Researcher: The target is a bacterial acylphosphatase, with this sequence: MTFKRWKLIISGRVQGVYYRASAQAQANELGIVGYTRNLADGNVEIVAEGNENQLKKLESWCREGPPAASVNSVEVEKQDVTGEFASFGIRR

The starting design is a 68-residue minibinder: NALAAAEEDLDEVEVDDDPKELKNFIKHEPAYKKQLERALANPSQGRWEAKFIIKIFRMAKEYEAAQQ

Computed backbone of the complex, before any changes:
């Protein structure tokens, strides 16, 4: 299995609903490193590095989100791995 | 026990105490309680999930007390 990097942009009612904390918990359970942050346009950004199976599971969760969220779409952009992350963090 | 284990390292979890997020959490408390129960029943796969939900429940309780 090869290490991959995906950028996910989550749209909907996804800020103010503990989406980032929930995403961090999911990433930690899956062994994914990276970060998540709120964007000024109301979206949530996730940058994740892991194997493809892990990333697919994270994407599947992202389309559901935590109970308070209402997810409209998840866009995935595949990027080149940087290896820059040691954990999965929340950024502002 | 699974509950005690989940409570030991809550400092590992960073959770926002934003009133808007806390109000939304409280509004959806039954769903989060069910999610917590599921995580505690399977601690090897639900460790992080249990920790963050427990921490938010504690913060929500403090928030509600402060509103009186």
């Amino acid at each position: 299995m090869t290490f991959k990097r995906w950028k996910l942009i989550i749209s909907g009612r996804v800020q103010g609903v503990y989406y980032r904390a929930s995403a961090q918990a999911q990433a930690n359970e899956l062994g994914i490193v990276g970060y998540t942050r709120n964007l000024a346009d109301g979206n949530v950004e996730i940058v994740a590095e892991g194997n493809e199976n892990q990333l697919k599971k994270l994407e599947s969760w992202c389309r559901e989100g935590p109970p308070a969220a209402s997810v409209n779409s998840v866009e995935v952009e595949k990027q080149d791995v940087t290896g820059e992350f040691a954990s999965f963090g929340i950024r502002r | 026990n699974a509950l005690a284990a989940a409570e030991e390292d809550l400092d590992e979890v960073e959770v926002d105490d934003d009133p808007k997020e806390l109000k939304n959490f409280i509004k959806h408390e039954p769903a989060y309680k069910k999610q917590l129960e599921r995580a505690l029943a399977n601690p090897s796969q639900g460790r992080w999930e249990a920790k963050f939900i427990i921490k938010i429940f504690r913060m929500a309780k403090e928030y509600e007390a402060a509103q009186q």

How does it sit on the target?

Modeller: The structures and binding effects here are all computed estimates, not measurements. The binder's V15, E21, L22, F25 and I56 gather around target Y18, while its loop residue D16 hydrogen-bonds to Y18 through the backbone and forms a salt bridge with target R20. Binder helix 2 runs past target G16, P67 and A68, and helix 3 lies against the target helix spanning A21 to E29.

Researcher: Take that as the working design. Would D16L make it bind more weakly or more strongly?

Modeller: Far more weakly, by prediction. Leucine cannot replace aspartate's charge pairing with target R20, which may be the cause. The variant has no reliable placement, so its contacts are unknown. D16 stays.

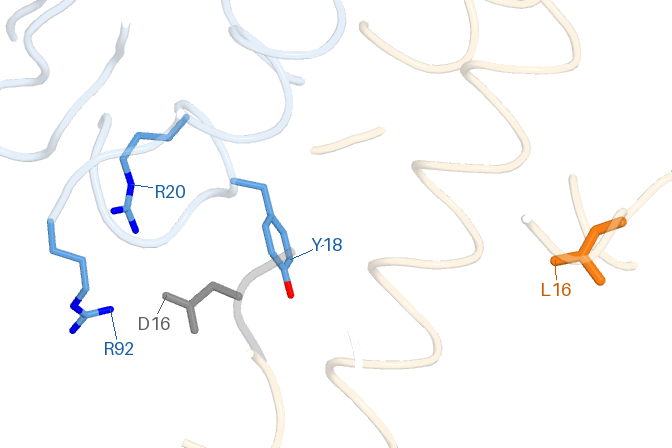
D16L overlaid on the earlier design near target Y18, R20 and R92, with the old side chain gray, the new one orange and target residues blue. The close-ups each come from a single predicted structure, whose polar contacts are dashed; the discussion ignores those that don't recur across predictions.

Researcher: Would you expect F52M to help the binder engage the target?

Modeller: Yes, it is predicted to help. In helix 3, phenylalanine rests against target A21, S22 and A25. Methionine keeps A21 and S22, and binder E21 gains a hydrogen bond to the backbone of target Y18. A flexible chain may fit these small residues better than a rigid ring. F52M joins the working design.

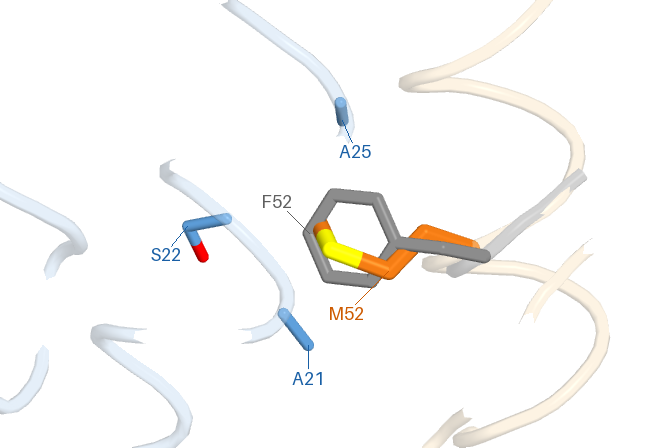
F52M beside target A21, S22 and A25.

Researcher: Is D16P+W48Y worse at binding than the working design?

Modeller: Yes, far worse in the prediction, with no dependable bound arrangement. Proline removes the loop's charge facing target R20, while tyrosine shrinks the helix 3 ring that lies against target A25, N28 and E29. This round cannot apportion the blame, and neither change is kept.

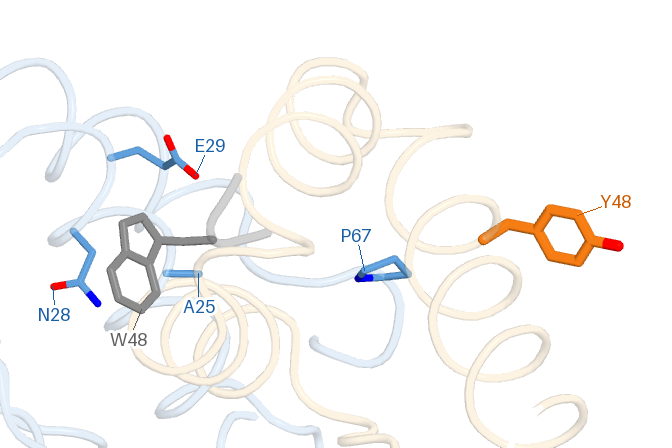
W48Y overlaid on the earlier design near target A25, N28, E29 and P67.

Researcher: Which direction does binding move with D16P alone?

Modeller: Predicted binding moves sharply downward, so proline does harm without W48Y. Again the binder cannot be placed reliably. Leucine and proline both give up the acid that pairs with target R20, suggesting that the charge matters, and proline may also disturb the backbone bond to target Y18. D16 remains.

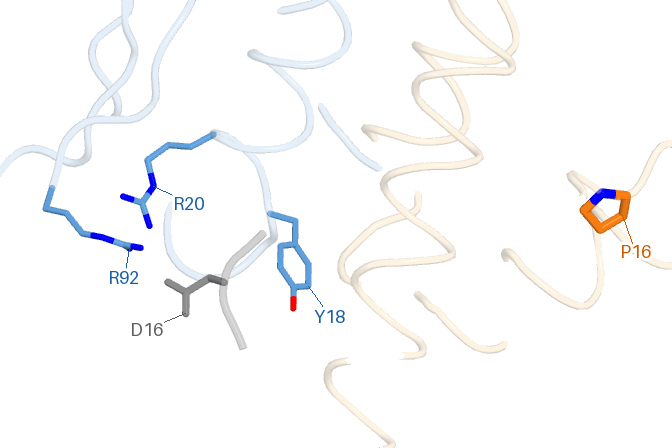
D16P overlaid on the earlier design near target Y18, R20 and R92.

Researcher: Would you classify F25L as affinity-enhancing, affinity-reducing or neutral?

Modeller: Affinity-reducing, as modelled. Both side chains reach target Y18 from helix 2, but leucine probably offers its ring less surface than phenylalanine does. A new contact between binder E14 and target I90 does not compensate, and F25 stays.

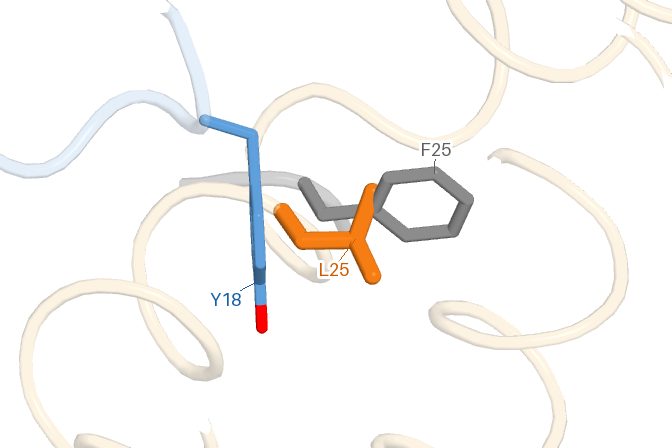
F25L beside target Y18.

Researcher: Consider N24Y. Does it raise, lower or preserve binding?

Modeller: It is predicted to preserve it. Asparagine, in helix 2, hydrogen-bonds to the backbone of target G16. Tyrosine instead lies against target R13, V17 and A68, hydrogen-bonding to R13 and the A68 backbone. The gains may merely offset the loss, and the change is not adopted.

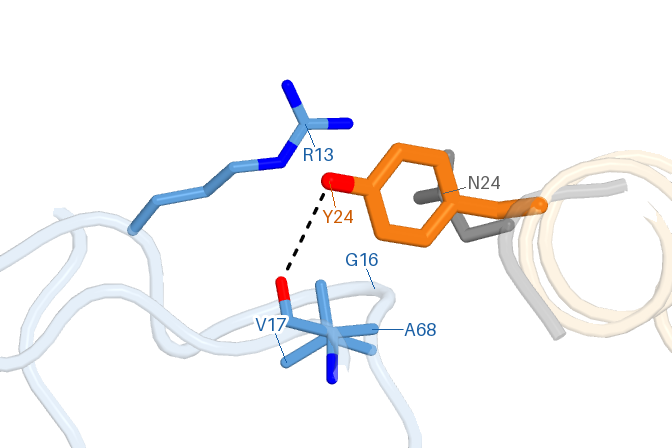
N24Y among target R13, G16, V17 and A68.

Researcher: Would H28Q bind more weakly than the working design, or more strongly?

Modeller: Much more weakly, the prediction suggests. This helix 2 histidine sits against target A68, and with glutamine no clear binding position emerges. A flat ring may suit that target loop better than a flexible amide. H28 is retained.

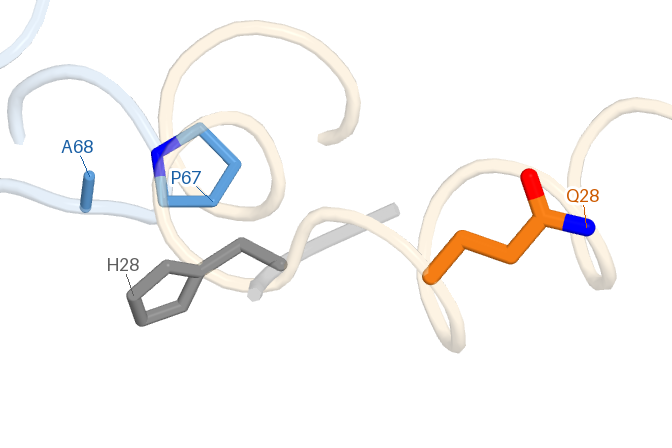
H28Q overlaid on the earlier design near target P67 and A68.

Researcher: Would you expect K20L+E21W to help engagement?

Modeller: No, it is expected to hinder it severely. In helix 2, K20 only grazes target G16, whereas E21 contacts target G16 and Y18 and hydrogen-bonds to the Y18 backbone. Tryptophan may be too bulky there, but the variant's placement is uncertain and the changes cannot be separated. Both are dropped.

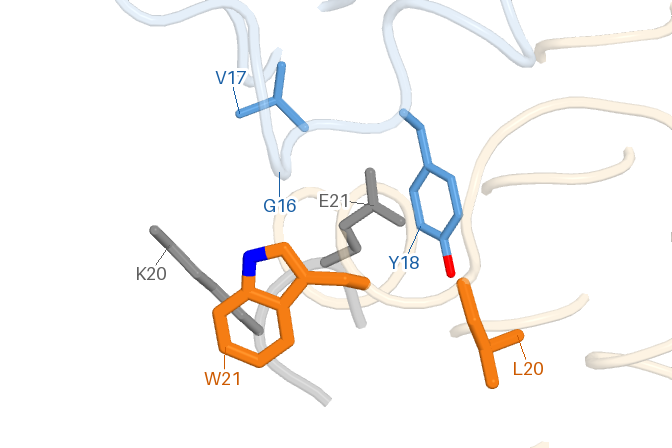
K20L+E21W overlaid on the earlier design near target G16, V17 and Y18.

Researcher: Is L22I worse at binding than the working design?

Modeller: Yes, it is computed to be far worse, with no trustworthy complex. L22 only brushes target Y18, so direct contact does not explain this. Isoleucine branches close to the backbone and might unsettle helix 2. Leucine stays.

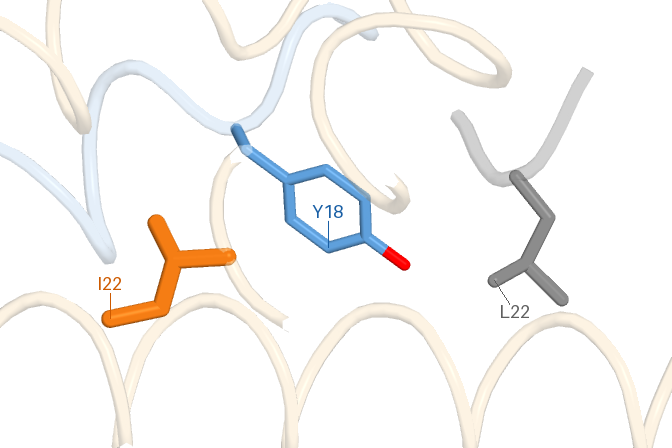
L22I overlaid on the earlier design near target Y18.

Researcher: Which way does binding move with L22Q+I56Y?

Modeller: Steeply downward, by prediction. Glutamine puts a polar group at the fringe of target Y18, and tyrosine enlarges a helix 3 side chain that rests directly on it. The new contacts are too uncertain to read, and either change could be responsible. Neither is carried forward.

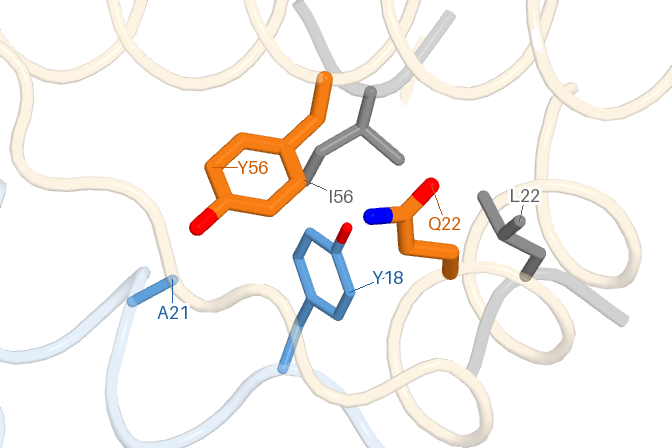
L22Q+I56Y beside target Y18 and A21.

Researcher: How would you classify N24S+F57M: enhancing, reducing or neutral?

Modeller: Affinity-enhancing, as computed. Serine gives up asparagine's hydrogen bond to target G16 and only skims G16, V17 and A68. Position 57, in helix 3, has no consistent target contact before or after. Elsewhere, binder E14 now meets target I90, and binder K20 meets target G16. The binder may settle more snugly, though neither change can take the credit alone. Both enter the working design.

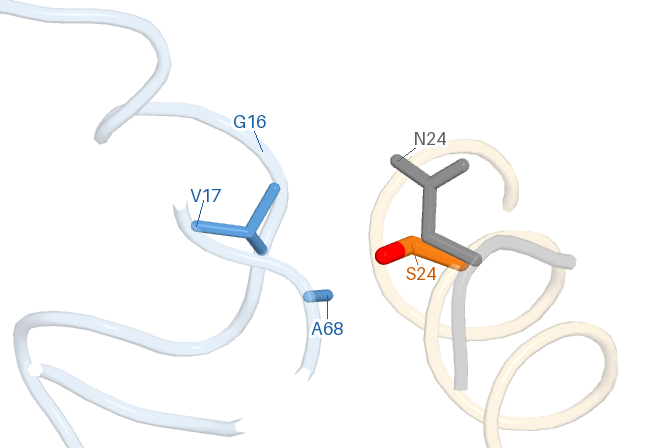
N24S beside target G16, V17 and A68.

Researcher: Consider I56Y by itself. Does it raise, lower or preserve binding?

Modeller: It lowers predicted binding. Tyrosine keeps isoleucine's contact with target Y18 and adds target A21, but the binder loop's contacts shift. Binder D16 loses its backbone bond to Y18 and a salt bridge it has by now with target R92. New links, including binder E14 to target Q24 and binder D17 to R92, do not make up for it. The larger ring may displace the binder, so I56 stays.

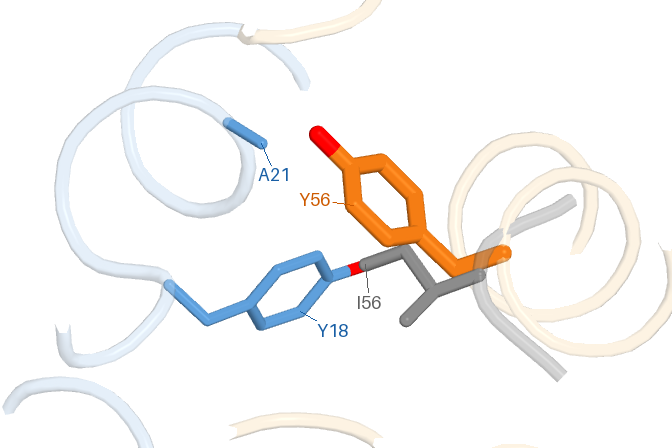
I56Y beside target Y18 and A21.

Researcher: Would K20M bind more weakly or more strongly?

Modeller: Probably neither; the predictions are roughly equal. Lysine and methionine both lean on target G16, suggesting that this contact does not need the positive charge. The working design keeps K20.

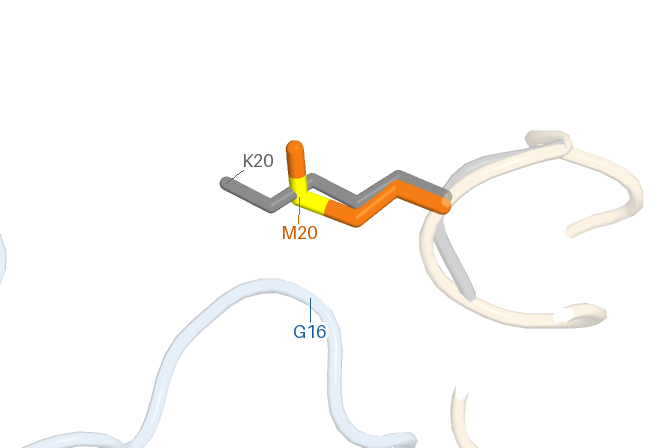
K20M beside target G16.

Researcher: Would you expect E21Q to help?

Modeller: No, modelled engagement seems unaffected. Glutamine still contacts target G16 and Y18 and bonds to the Y18 backbone, but loses glutamate's bond to the target V17 backbone and its salt bridge with target R20. Binder D16 also loses its bridges to target R20 and R92, while binder L22 gains contact with Y18. Shape may matter more than charge at position 21, and salt bridges may not be the whole reason D16 matters. E21 remains.

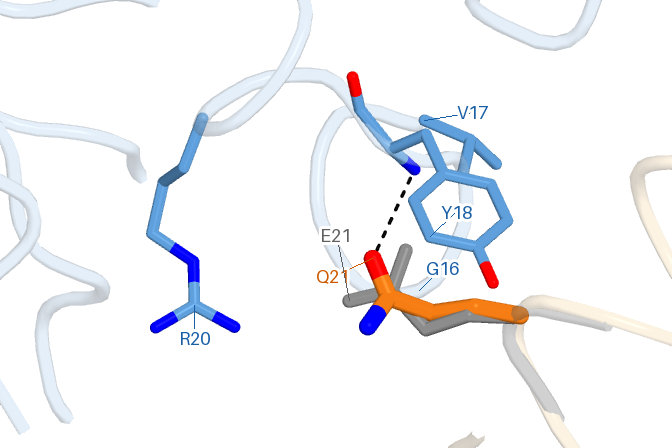
E21Q among target G16, V17, Y18 and R20.

Researcher: Is E49I worse at binding than the working design?

Modeller: No, it is predicted to be better. This helix 3 position hydrogen-bonds to target E29 through its backbone. Isoleucine keeps that bond and also nestles against E29, although binder Y32 loses contact with target P66. Removing a negative charge next to another plausibly relieves repulsion. E49I joins the working design.

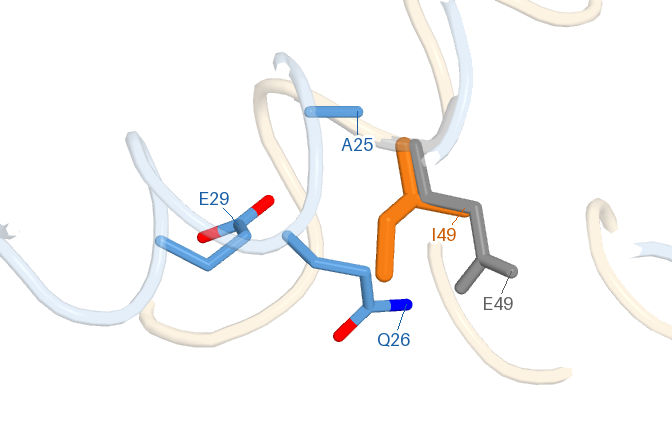
E49I beside target A25, Q26 and E29.

Researcher: In which direction does W48E move binding?

Modeller: Downward, as modelled. Glutamate still touches target A25, N28 and E29 and keeps the backbone bond to E29, but it trades a broad ring for a charge that E29 probably repels. Among other shifts, binder I49 gains contact with target Q26 and loses its own backbone bond to E29. W48 stays.

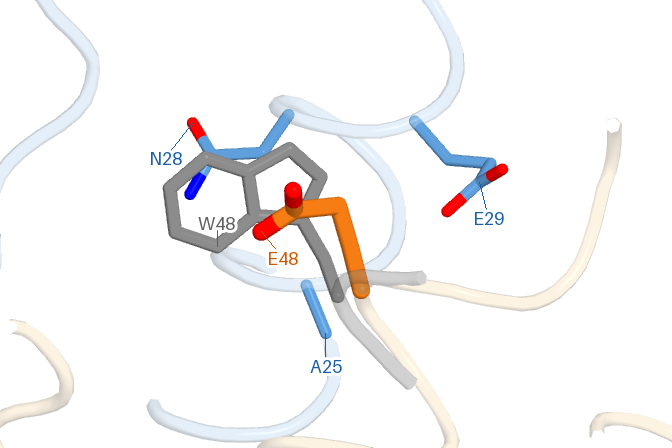
W48E beside target A25, N28 and E29.

Researcher: Is R47D affinity-enhancing, affinity-reducing or neutral?

Modeller: Affinity-reducing, by prediction. Both residues bond to target E29 through the helix 3 backbone, so the contacts do not explain the drop. A reasonable inference is that swapping a positive charge for a negative one is unfavorable so near that glutamate. R47 is kept.

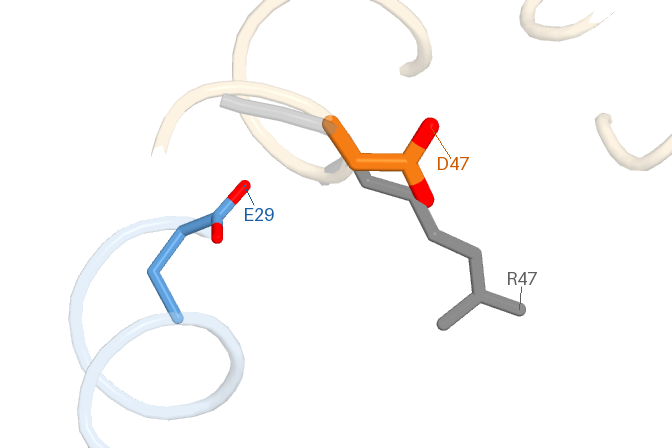
R47D beside target E29.

Researcher: Consider I56M. Is binding raised, lowered or preserved?

Modeller: Computed binding is greatly lowered. Methionine still meets target Y18, and binder E21 gains a bond to the target G16 backbone. However, binder K20 and H28 lose contact with target G16 and P67 respectively, and binder I49 loses its bond to target E29. With tyrosine also faring worse, isoleucine's compact, branched shape seems to help seat the whole interface. It stays.

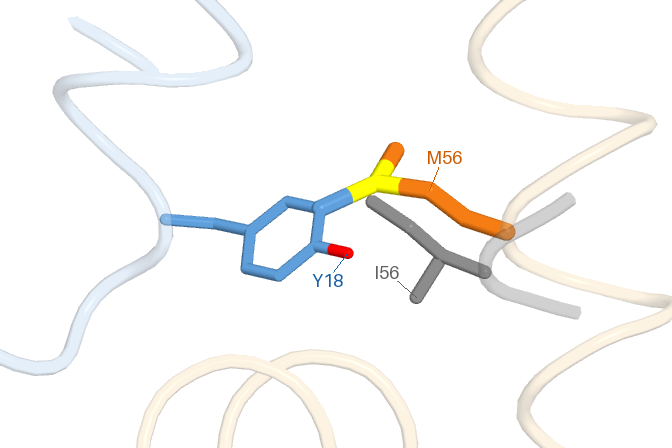
I56M beside target Y18.

Researcher: Would L22N bind more weakly than the working design, or more strongly?

Modeller: More weakly, going by the prediction. Either residue makes only glancing contact with target Y18. Farther off, binder Q35 loses target P67, and binder E14 gains a backbone bond to target Q24. Since isoleucine also does harm here, leucine may be supporting the binder's own shape. The change is set aside.

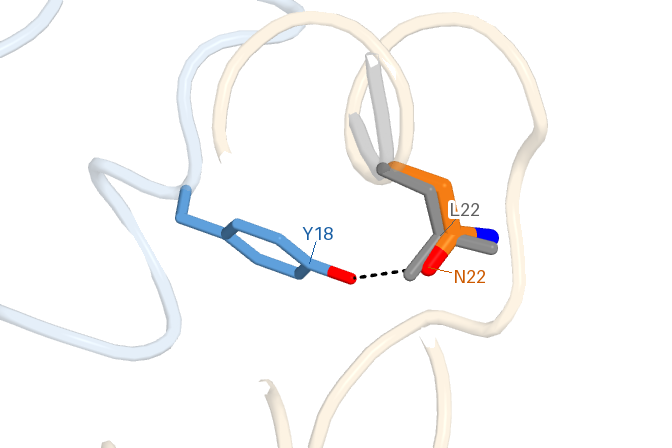
L22N beside target Y18.

Researcher: Which design comes out best overall?

Modeller: The one carrying N24S+E49I+F52M+F57M, which is predicted to bind far better than the start and has a confidently modelled interface. Its sequence is: NALAAAEEDLDEVEVDDDPKELKSFIKHEPAYKKQLERALANPSQGRWIAKMIIKIMRMAKEYEAAQQ

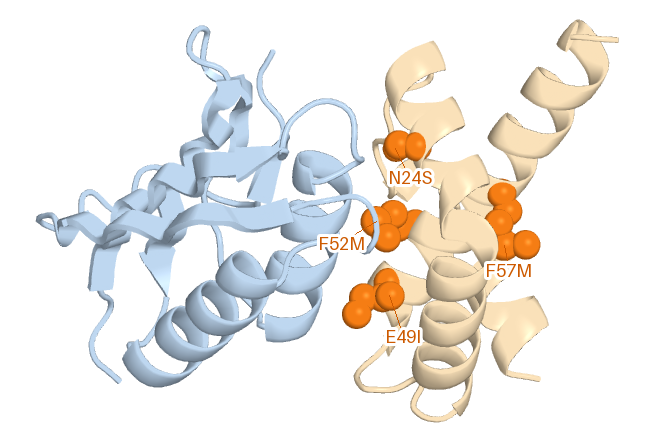
The whole final complex, with the target pale blue, the binder pale orange and the side chains that differ from the start as orange spheres.

Researcher: What does this target want from a binder?

Modeller: The predictions favor a close fit around target Y18, with aromatic F25, compact I56 and glutamate or glutamine at binder position 21. They favor aspartate at binder position 16, facing target R20 and R92, and leucine at 22 despite its slight contact. Binder H28 is best kept against target P67 and A68. Serine suits position 24, at least alongside M57, and in the final complex it hydrogen-bonds to the target G16 backbone.

Along the target helix, they favor flexible M52 over target A21, S22 and A25, with the binder's R47, broad W48 and nonpolar I49 around target E29. They argue against acidic side chains at binder positions 47 to 49, leucine or proline at 16, and longer or bulkier residues at 56. Extra contacts alone are a poor guide, since a side chain can touch more of the target while the rest of the interface gives way.